Nanobody design against a Bacillaceae DUF1871 domain-containing protein

A phenylalanine in a loop of the target, a DUF1871 domain-containing protein from Bacillaceae, lay against three of the starting nanobody's side chains. All effects on binding described here, like the structures, came from a prediction model and not from the bench.

Target sequence: MDKTVKLNIELGGILREWDPFAVGSDFYDTESADAIYAVHQLDDADQLAARIKEIYEFSFDAELSFENCRPIAVRLLQVKHHSACEL

Starting nanobody: QVQLVESGGGLVQPGGSLRLSCAASGFTLSSYLMGWFRQDPGKEREFVAALSGSGGRTAYADSVKGRFTISRDNAKNTLYLQMNNPKPEDTAVYYCARITASYGGSRPDESHYWGQGTQVTVSS

Predicted structure:
């Protein structure tokens, strides 16, 4: 399996567990894809958290605090950085 | 001031139908993620259904899929839950919510704006 595909599967698994609005994790498939793209573009946890906040708020017309986004951003970057170390 | 007022609850027979209403004031309902939740005494609130502000997305709890439908009437600024083929396990207080994930609590649902609730009782 291509290493980028493996990474995206792991990132998608993490985002599928995340239900910030308490409405069921199946609600977020499009936003998860956009968040994965952002993980590939950003290495800073605060910048990634801000981008995730923008993605989800725009899609749902709902408030999503930075404080809710930062832990998921840190976790996603940890997975990305571990993948890079295996290369 | 955000207000949500539920109505339409009551006693219903299994296999019948009931429509809940949620009148919203202080905001335009179609600009926000809205939902229905339900709660038995002593238990946590359980997600039932959600409708995005744009109207393009819906979500349902597995236990109600195919039986309940969320909708809204923008002219009346009112959210609905159509409850078809209700079962005794659907007995609960039903709450309308404007759904948010703002910081301020240890539980995700503590950020939501809630109505007072309306009781639905499905006879056994």
């Amino acid at each position: 399996m291509d290493k980028t595909v493996k990474l995206n599967i792991e990132l998608g698994g993490i985002l599928r567990e995340w239900d910030p609005f308490a409405v069921g994790s199946d609600f977020y498939d499009t936003e998860s894809a956009d968040a994965i793209y952002a993980v590939h573009q950003l290495d800073d946890a605060d910048q990634l958290a801000a981008r995730i906040k923008e993605i989800y708020e725009f899609s749902f017309d709902a408030e999503l605090s930075f404080e809710n986004c930062r832990p998921i951003a840190v976790r996603l970057l940890q997975v990305k950085h571990h993948s890079a170390c295996e290369l | 001031q955000v207000q949500l007022v539920e109505s339409g609850g009551g006693l219903v027979q299994p296999g019948g139908s009931l429509r809940l209403s949620c009148a919203a004031s202080g905001f335009t309902l179609s600009s926000y993620l809205m939902g229905w939740f339900r709660q038995d005494p002593g238990k946590e609130r359980e997600f039932v259904a959600a409708l995005s502000g744009s109207g393009g997305r819906t979500a349902y709890a597995d236990s109600v899929k195919g039986r309940f439908t969320i909708s809204r009437d923008n002219a009346k600024n009112t959210l609905y839950l159509q409850m078809n083929n209700p079962k005794p396990e659907d007995t609960a207080v039903y709450y309308c919510a404007r759904i948010t994930a703002s910081y301020g609590g240890s539980r995700p649902d503590e950020s939501h704006y809630w109505g007072q609730g309306t009781q639905v009782t499905v006879s056994s």

Numbering runs sequentially along each chain, without an antibody scheme. That phenylalanine, target Phe21, met binder Leu33, Ile99 and Ala101. Binder Arg57 lay against target Phe27 and Phe60 and formed a salt bridge with Glu31. Every swap below was made in the binder.

Round 1. Tyr32 to Asn in CDR1 came with Thr100 to Ser in CDR3. The tyrosine had grazed target Phe60 and Asp61, and the threonine Phe21 and Glu63. In a word, the prediction for the pair was "better", and it became the running best. Both contacts stayed faint, while binder Ser54 gained a hydrogen bond to target Asp61. The smaller side chains may have let the loops settle, though neither swap could be credited alone.

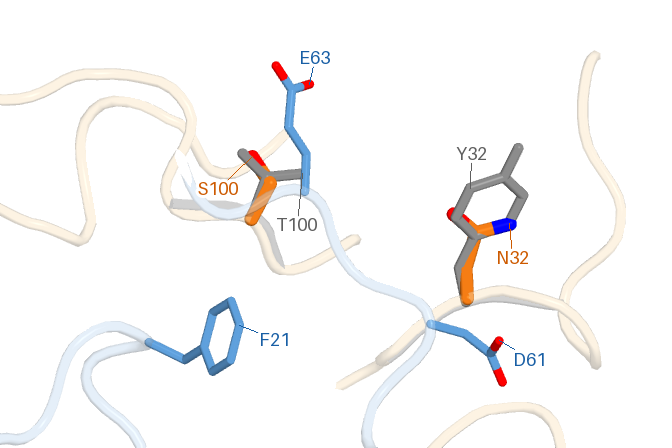
Tyr32 to Asn and Thr100 to Ser near target Phe21, Asp61 and Glu63, with old side chains gray, new ones orange and target residues blue. In every panel, a dashed line is a polar contact in that particular model; the discussion ignores those that don't recur across predictions.

Round 2. Gly53 to Leu replaced a CDR2 residue that skimmed target Phe60 and Asp61. For this swap, predicted binding was far lower, and it was dropped. The leucine only brushed Asp61, and binder Arg57 came away from Phe60. There was probably too little room for the side chain.

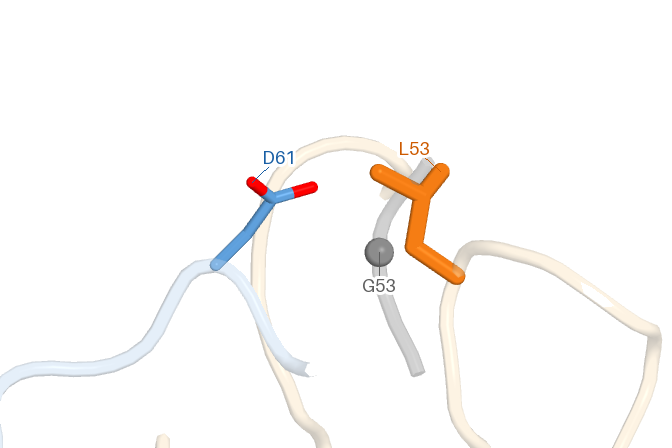
Gly53 to Leu beside target Asp61.

Round 3. Ser102 to Lys changed a CDR3 residue resting on target Glu63. What happened to predicted binding was that it went up, so the lysine was kept. It also rested on Glu63. No salt bridge appeared, but a positive charge plausibly suited this acidic neighbor.

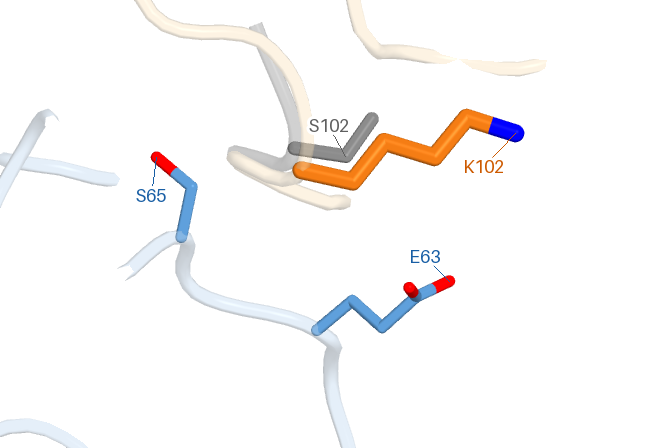
Ser102 to Lys with target Glu63 and Ser65.

Round 4. Ser54 to Arg altered a CDR2 residue that hydrogen-bonded to target Asp61 through both backbone and side chain. The swap probably made no difference to modelled binding, and the serine stayed. Arginine kept the backbone bond and traded the other for a salt bridge, apparently an even exchange.

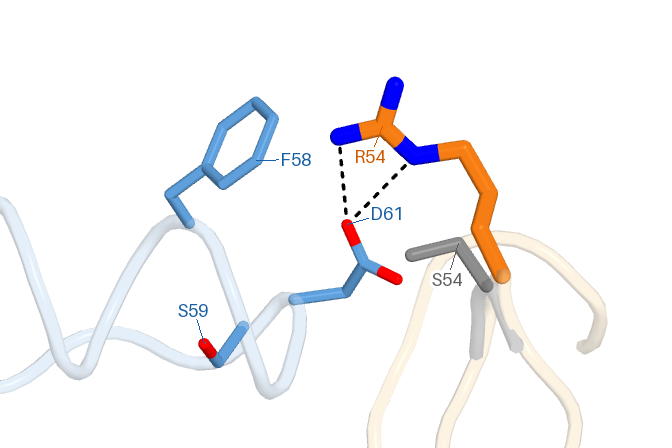
Ser54 to Arg with target Phe58, Ser59 and Asp61.

Round 5. Gly53 to Ala was paired with Ser100 to Thr. The glycine had lightly touched target Phe60 and Asp61, and the serine Phe21 and Glu63. The prediction: a much worse binder, which was discarded. Alanine pressed on Asp61, while binder Leu33 and Ser54 lost their backbone bonds to it and Leu33 left Phe60. Given round 2, crowding at position 53 seemed likely, though the restored threonine may have contributed.

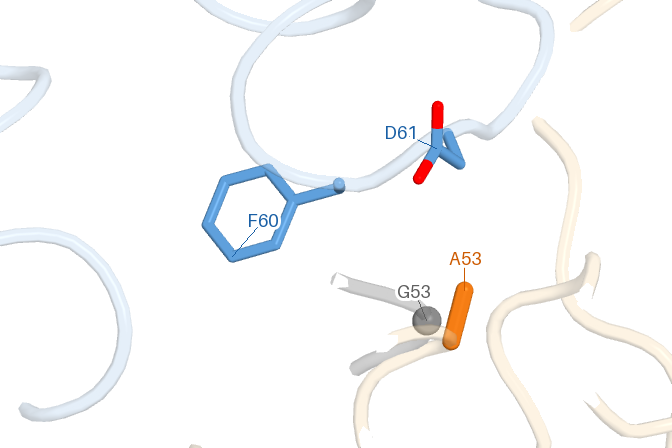
Gly53 to Ala beside target Phe60 and Asp61.

Round 6. Lys102 to Ala and Gly104 to Asn both fell in CDR3, where the lysine lay on target Glu63 and the glycine skirted Ser65, Glu67 and Asn68. With both made, predicted binding went down, and neither was kept. Alanine still met Glu63 and asparagine reached Glu67, but binder Leu33 lost Phe60. Removing the positive charge was one possible cause.

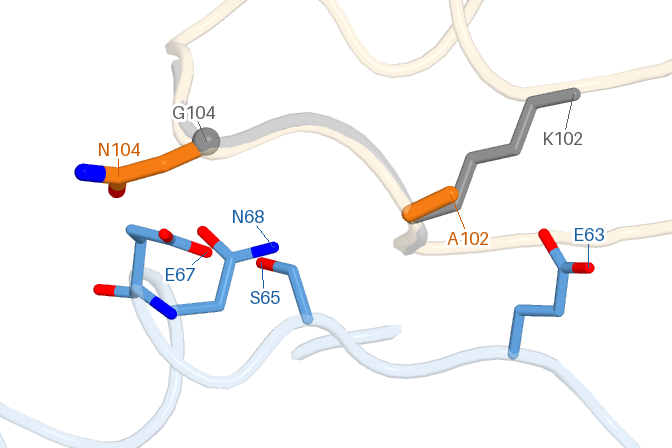
Lys102 to Ala and Gly104 to Asn near target Glu63, Ser65, Glu67 and Asn68.

Round 7. Gly104 to Pro changed only that glycine at the fringe of target Ser65, Glu67 and Asn68. Summed up in a word, the prediction was "neutral", and the running best stood. Proline leaned on Glu67, and binder His112 bonded to the backbone of target Phe21. The loop seemed to tolerate stiffening without profiting from it.

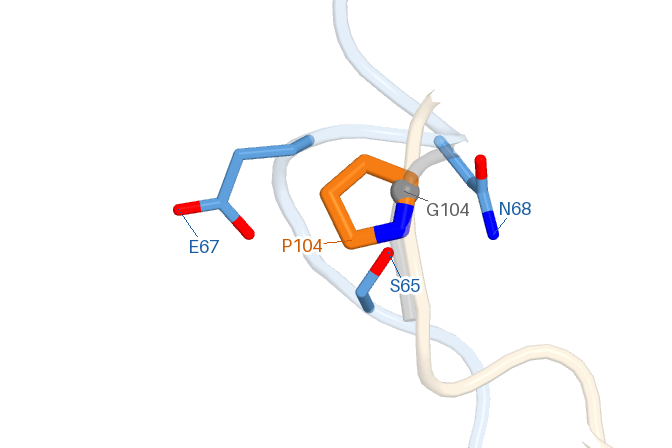
Gly104 to Pro with target Ser65, Glu67 and Asn68.

Round 8. Lys102 to Phe again replaced the residue lying on target Glu63. For this swap, computed binding was lower, so the lysine remained. Phenylalanine kept that contact and added a backbone bond to Ser65, and binder Ser100 also settled against Glu63. The extra contacts apparently could not make up for the lost charge.

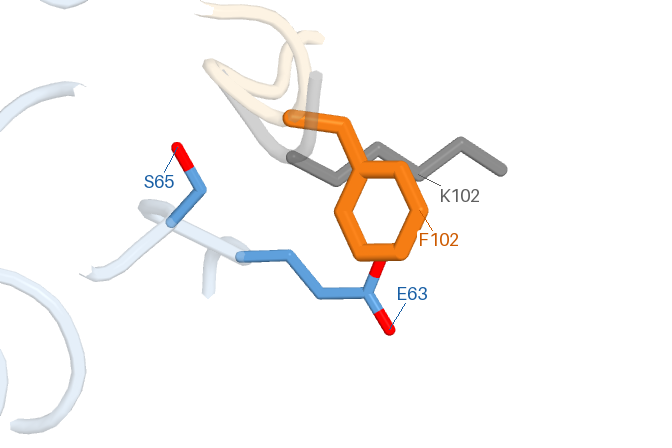
Lys102 to Phe with target Glu63 and Ser65.

Round 9. Leu33 to Ala in CDR1 accompanied Thr58 to Ser in CDR2. The leucine had nestled among target Phe21, Phe27, Phe60 and Ala62, with a backbone bond to Asp61, while the threonine only brushed Phe27. What predicted binding did was fall sharply, and the pair was dropped. Alanine retained just the backbone bond, and binder Asp62 came near the like charge of target Asp26. Emptying the hydrophobic cluster was the likeliest cause, although it was not isolated.

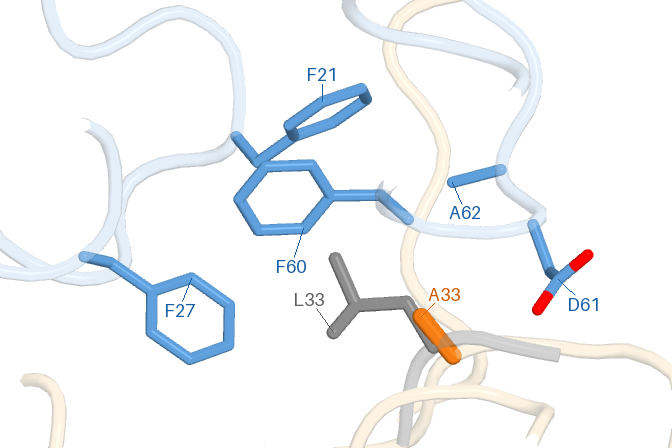
Leu33 to Ala among target Phe21, Phe27, Phe60, Asp61 and Ala62.

Round 10. Asn32 to Asp came with Tyr103 to Asn. The asparagine had grazed target Phe60 and Asp61, and the CDR3 tyrosine's backbone bonded to Asn68. The pair probably impaired binding, going by the model, and was set aside. The unchanged contacts offered no explanation. Repulsion between the new aspartate and target Asp61 was possible, as was a cost from losing the ring.

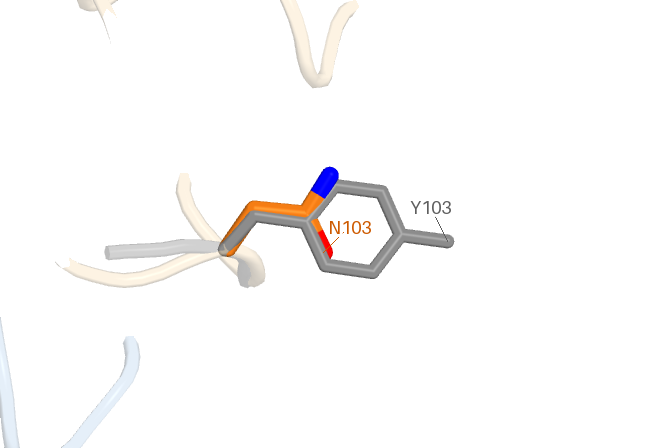
Tyr103 to Asn, with no target residue close enough to be drawn.

Round 11. Ser52 to Ile in CDR2 was combined with His112 to Phe in CDR3. The serine had skimmed target Phe60, and the histidine Phe21 and Ala22. The prediction: a better binder, and both swaps were carried forward. Isoleucine sat against Phe60, while the new phenylalanine stayed peripheral. Binder Leu33 lost target Phe27, Ala50 lost Val23, and Arg57 lost its bond to the Phe27 backbone. Covering Phe60 may have outweighed these losses, but the swaps were not tried separately.

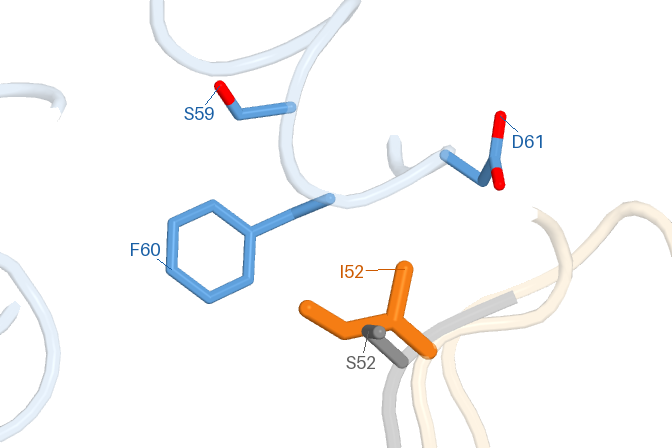
Ser52 to Ile with target Ser59, Phe60 and Asp61.

Round 12. Gly55 to Ser changed a CDR2 residue with no lasting target contact. With this swap made, predicted binding went up, giving a new running best. The serine made no lasting contact either, but binder Ala50 regained target Val23 and Arg57 its bond to the Phe27 backbone. It may have worked indirectly, by steadying the loop.

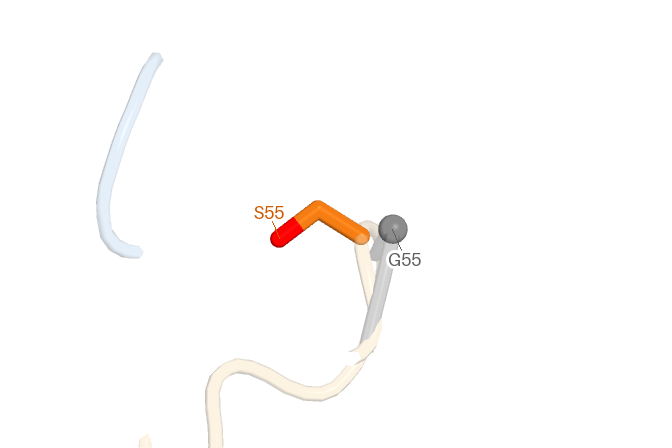
Gly55 to Ser, with no target residue near enough to be drawn.

Round 13. Gly53 to Arg was joined by Pro108 to Tyr. The glycine had lightly touched target Asp61, and the CDR3 proline rested on Ala22. Put briefly, the prediction was "far worse", and both were discarded. Tyrosine still met Ala22 and arginine formed a salt bridge with Asp61, but binder Ser54 lost its side-chain bond there. This fitted a lack of room at position 53, though the tyrosine could have shared the blame.

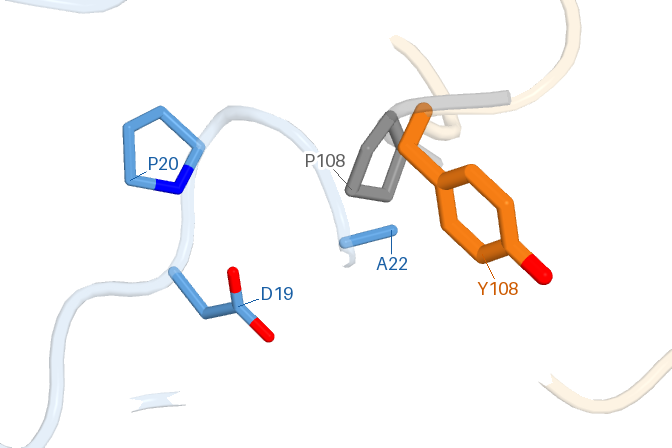
Pro108 to Tyr near target Asp19, Pro20 and Ala22.

Round 14. Gly104 to Ser returned to the glycine bordering target Ser65, Glu67 and Asn68. For this swap, predicted binding was steady, and the glycine stayed. Like proline, serine leaned on Glu67, a contact that seemed worth little.

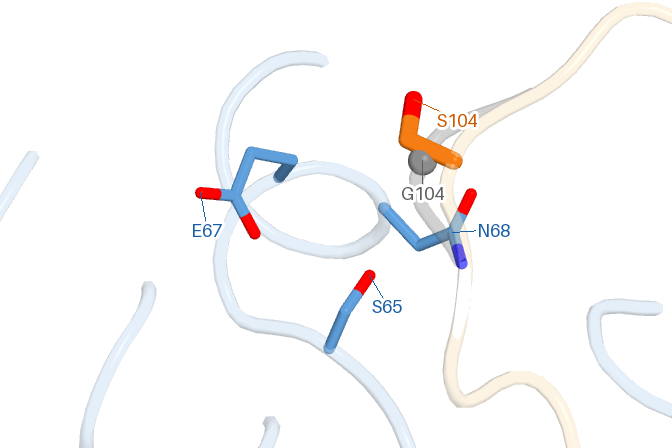
Gly104 to Ser with target Ser65, Glu67 and Asn68.

Round 15. Leu33 to Ile came with Phe112 to Leu. The leucine had sat against target Phe21, Phe60 and Ala62 and bonded to the Asp61 backbone, while the phenylalanine grazed Phe21 and Ala22. What happened to predicted binding was a steep drop, and the pair was rejected. The model could not place this nanobody reliably, leaving no contacts to interpret. Isoleucine's earlier branch may have fitted poorly, but either swap could have been responsible.

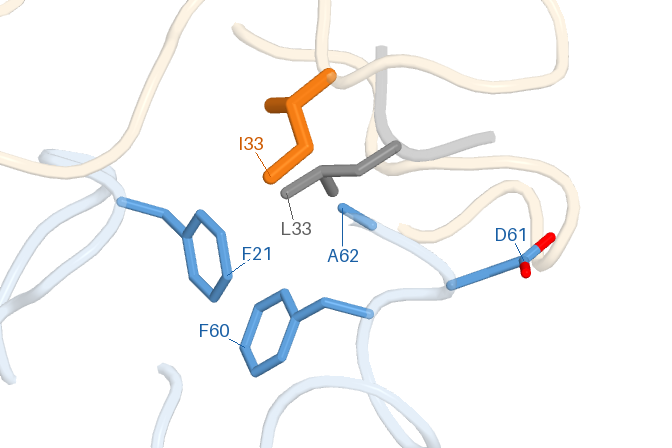
Leu33 to Ile near target Phe21, Phe60, Asp61 and Ala62.

Round 16. Leu33 to Gly removed the side chain lying among target Phe21, Phe60 and Ala62. It probably impaired binding severely, according to the model, and the leucine stayed. Glycine made backbone bonds to Phe60 and Asp61, but the hydrophobic contacts vanished, and binder Ala50 and Arg57 lost what they had regained in round 12. Backbone bonds apparently could not replace the leucine's bulk.

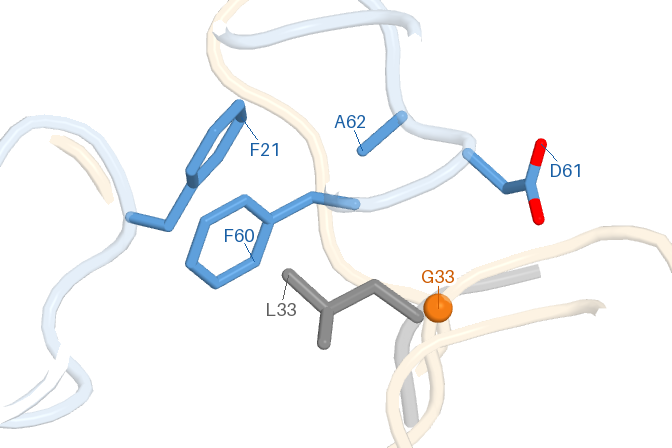
Leu33 to Gly near target Phe21, Phe60, Asp61 and Ala62.

The best design overall came from round 12 and carried Asn32, Ile52, Ser55, Ser100, Lys102 and Phe112. It was predicted to bind far better than the start, with a confidently modelled interface.

Final nanobody: QVQLVESGGGLVQPGGSLRLSCAASGFTLSSNLMGWFRQDPGKEREFVAALIGSSGRTAYADSVKGRFTISRDNAKNTLYLQMNNPKPEDTAVYYCARISAKYGGSRPDESFYWGQGTQVTVSS

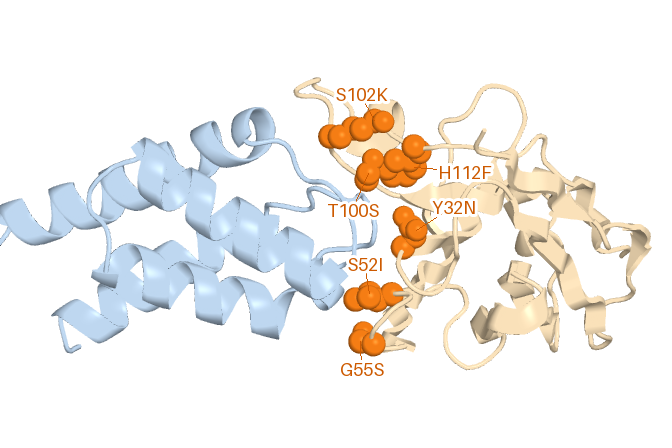
The whole final complex, with the target pale blue, the binder pale orange and side chains that differ from the start as orange spheres.

The predictions favored hydrophobic cover for target Phe21, Phe27 and Phe60, centered on binder Leu33 and supported by Ile52, Ile99 and Ala101. Around this core they favored glycine at binder position 53, serine at 55 and a positive side chain at 102 beside target Glu63. Serine or arginine at 54 served target Asp61 equally well. Binder Arg57 paired with target Glu31, and the CDR3 backbone bonded to Glu63, Ser65 and Asn68, while position 104 tolerated proline or serine without gain. The predictions argued against shrinking or reshaping Leu33, adding a side chain at 53 or removing the charge at 102, even when doing so brought a new salt bridge or hydrogen bond.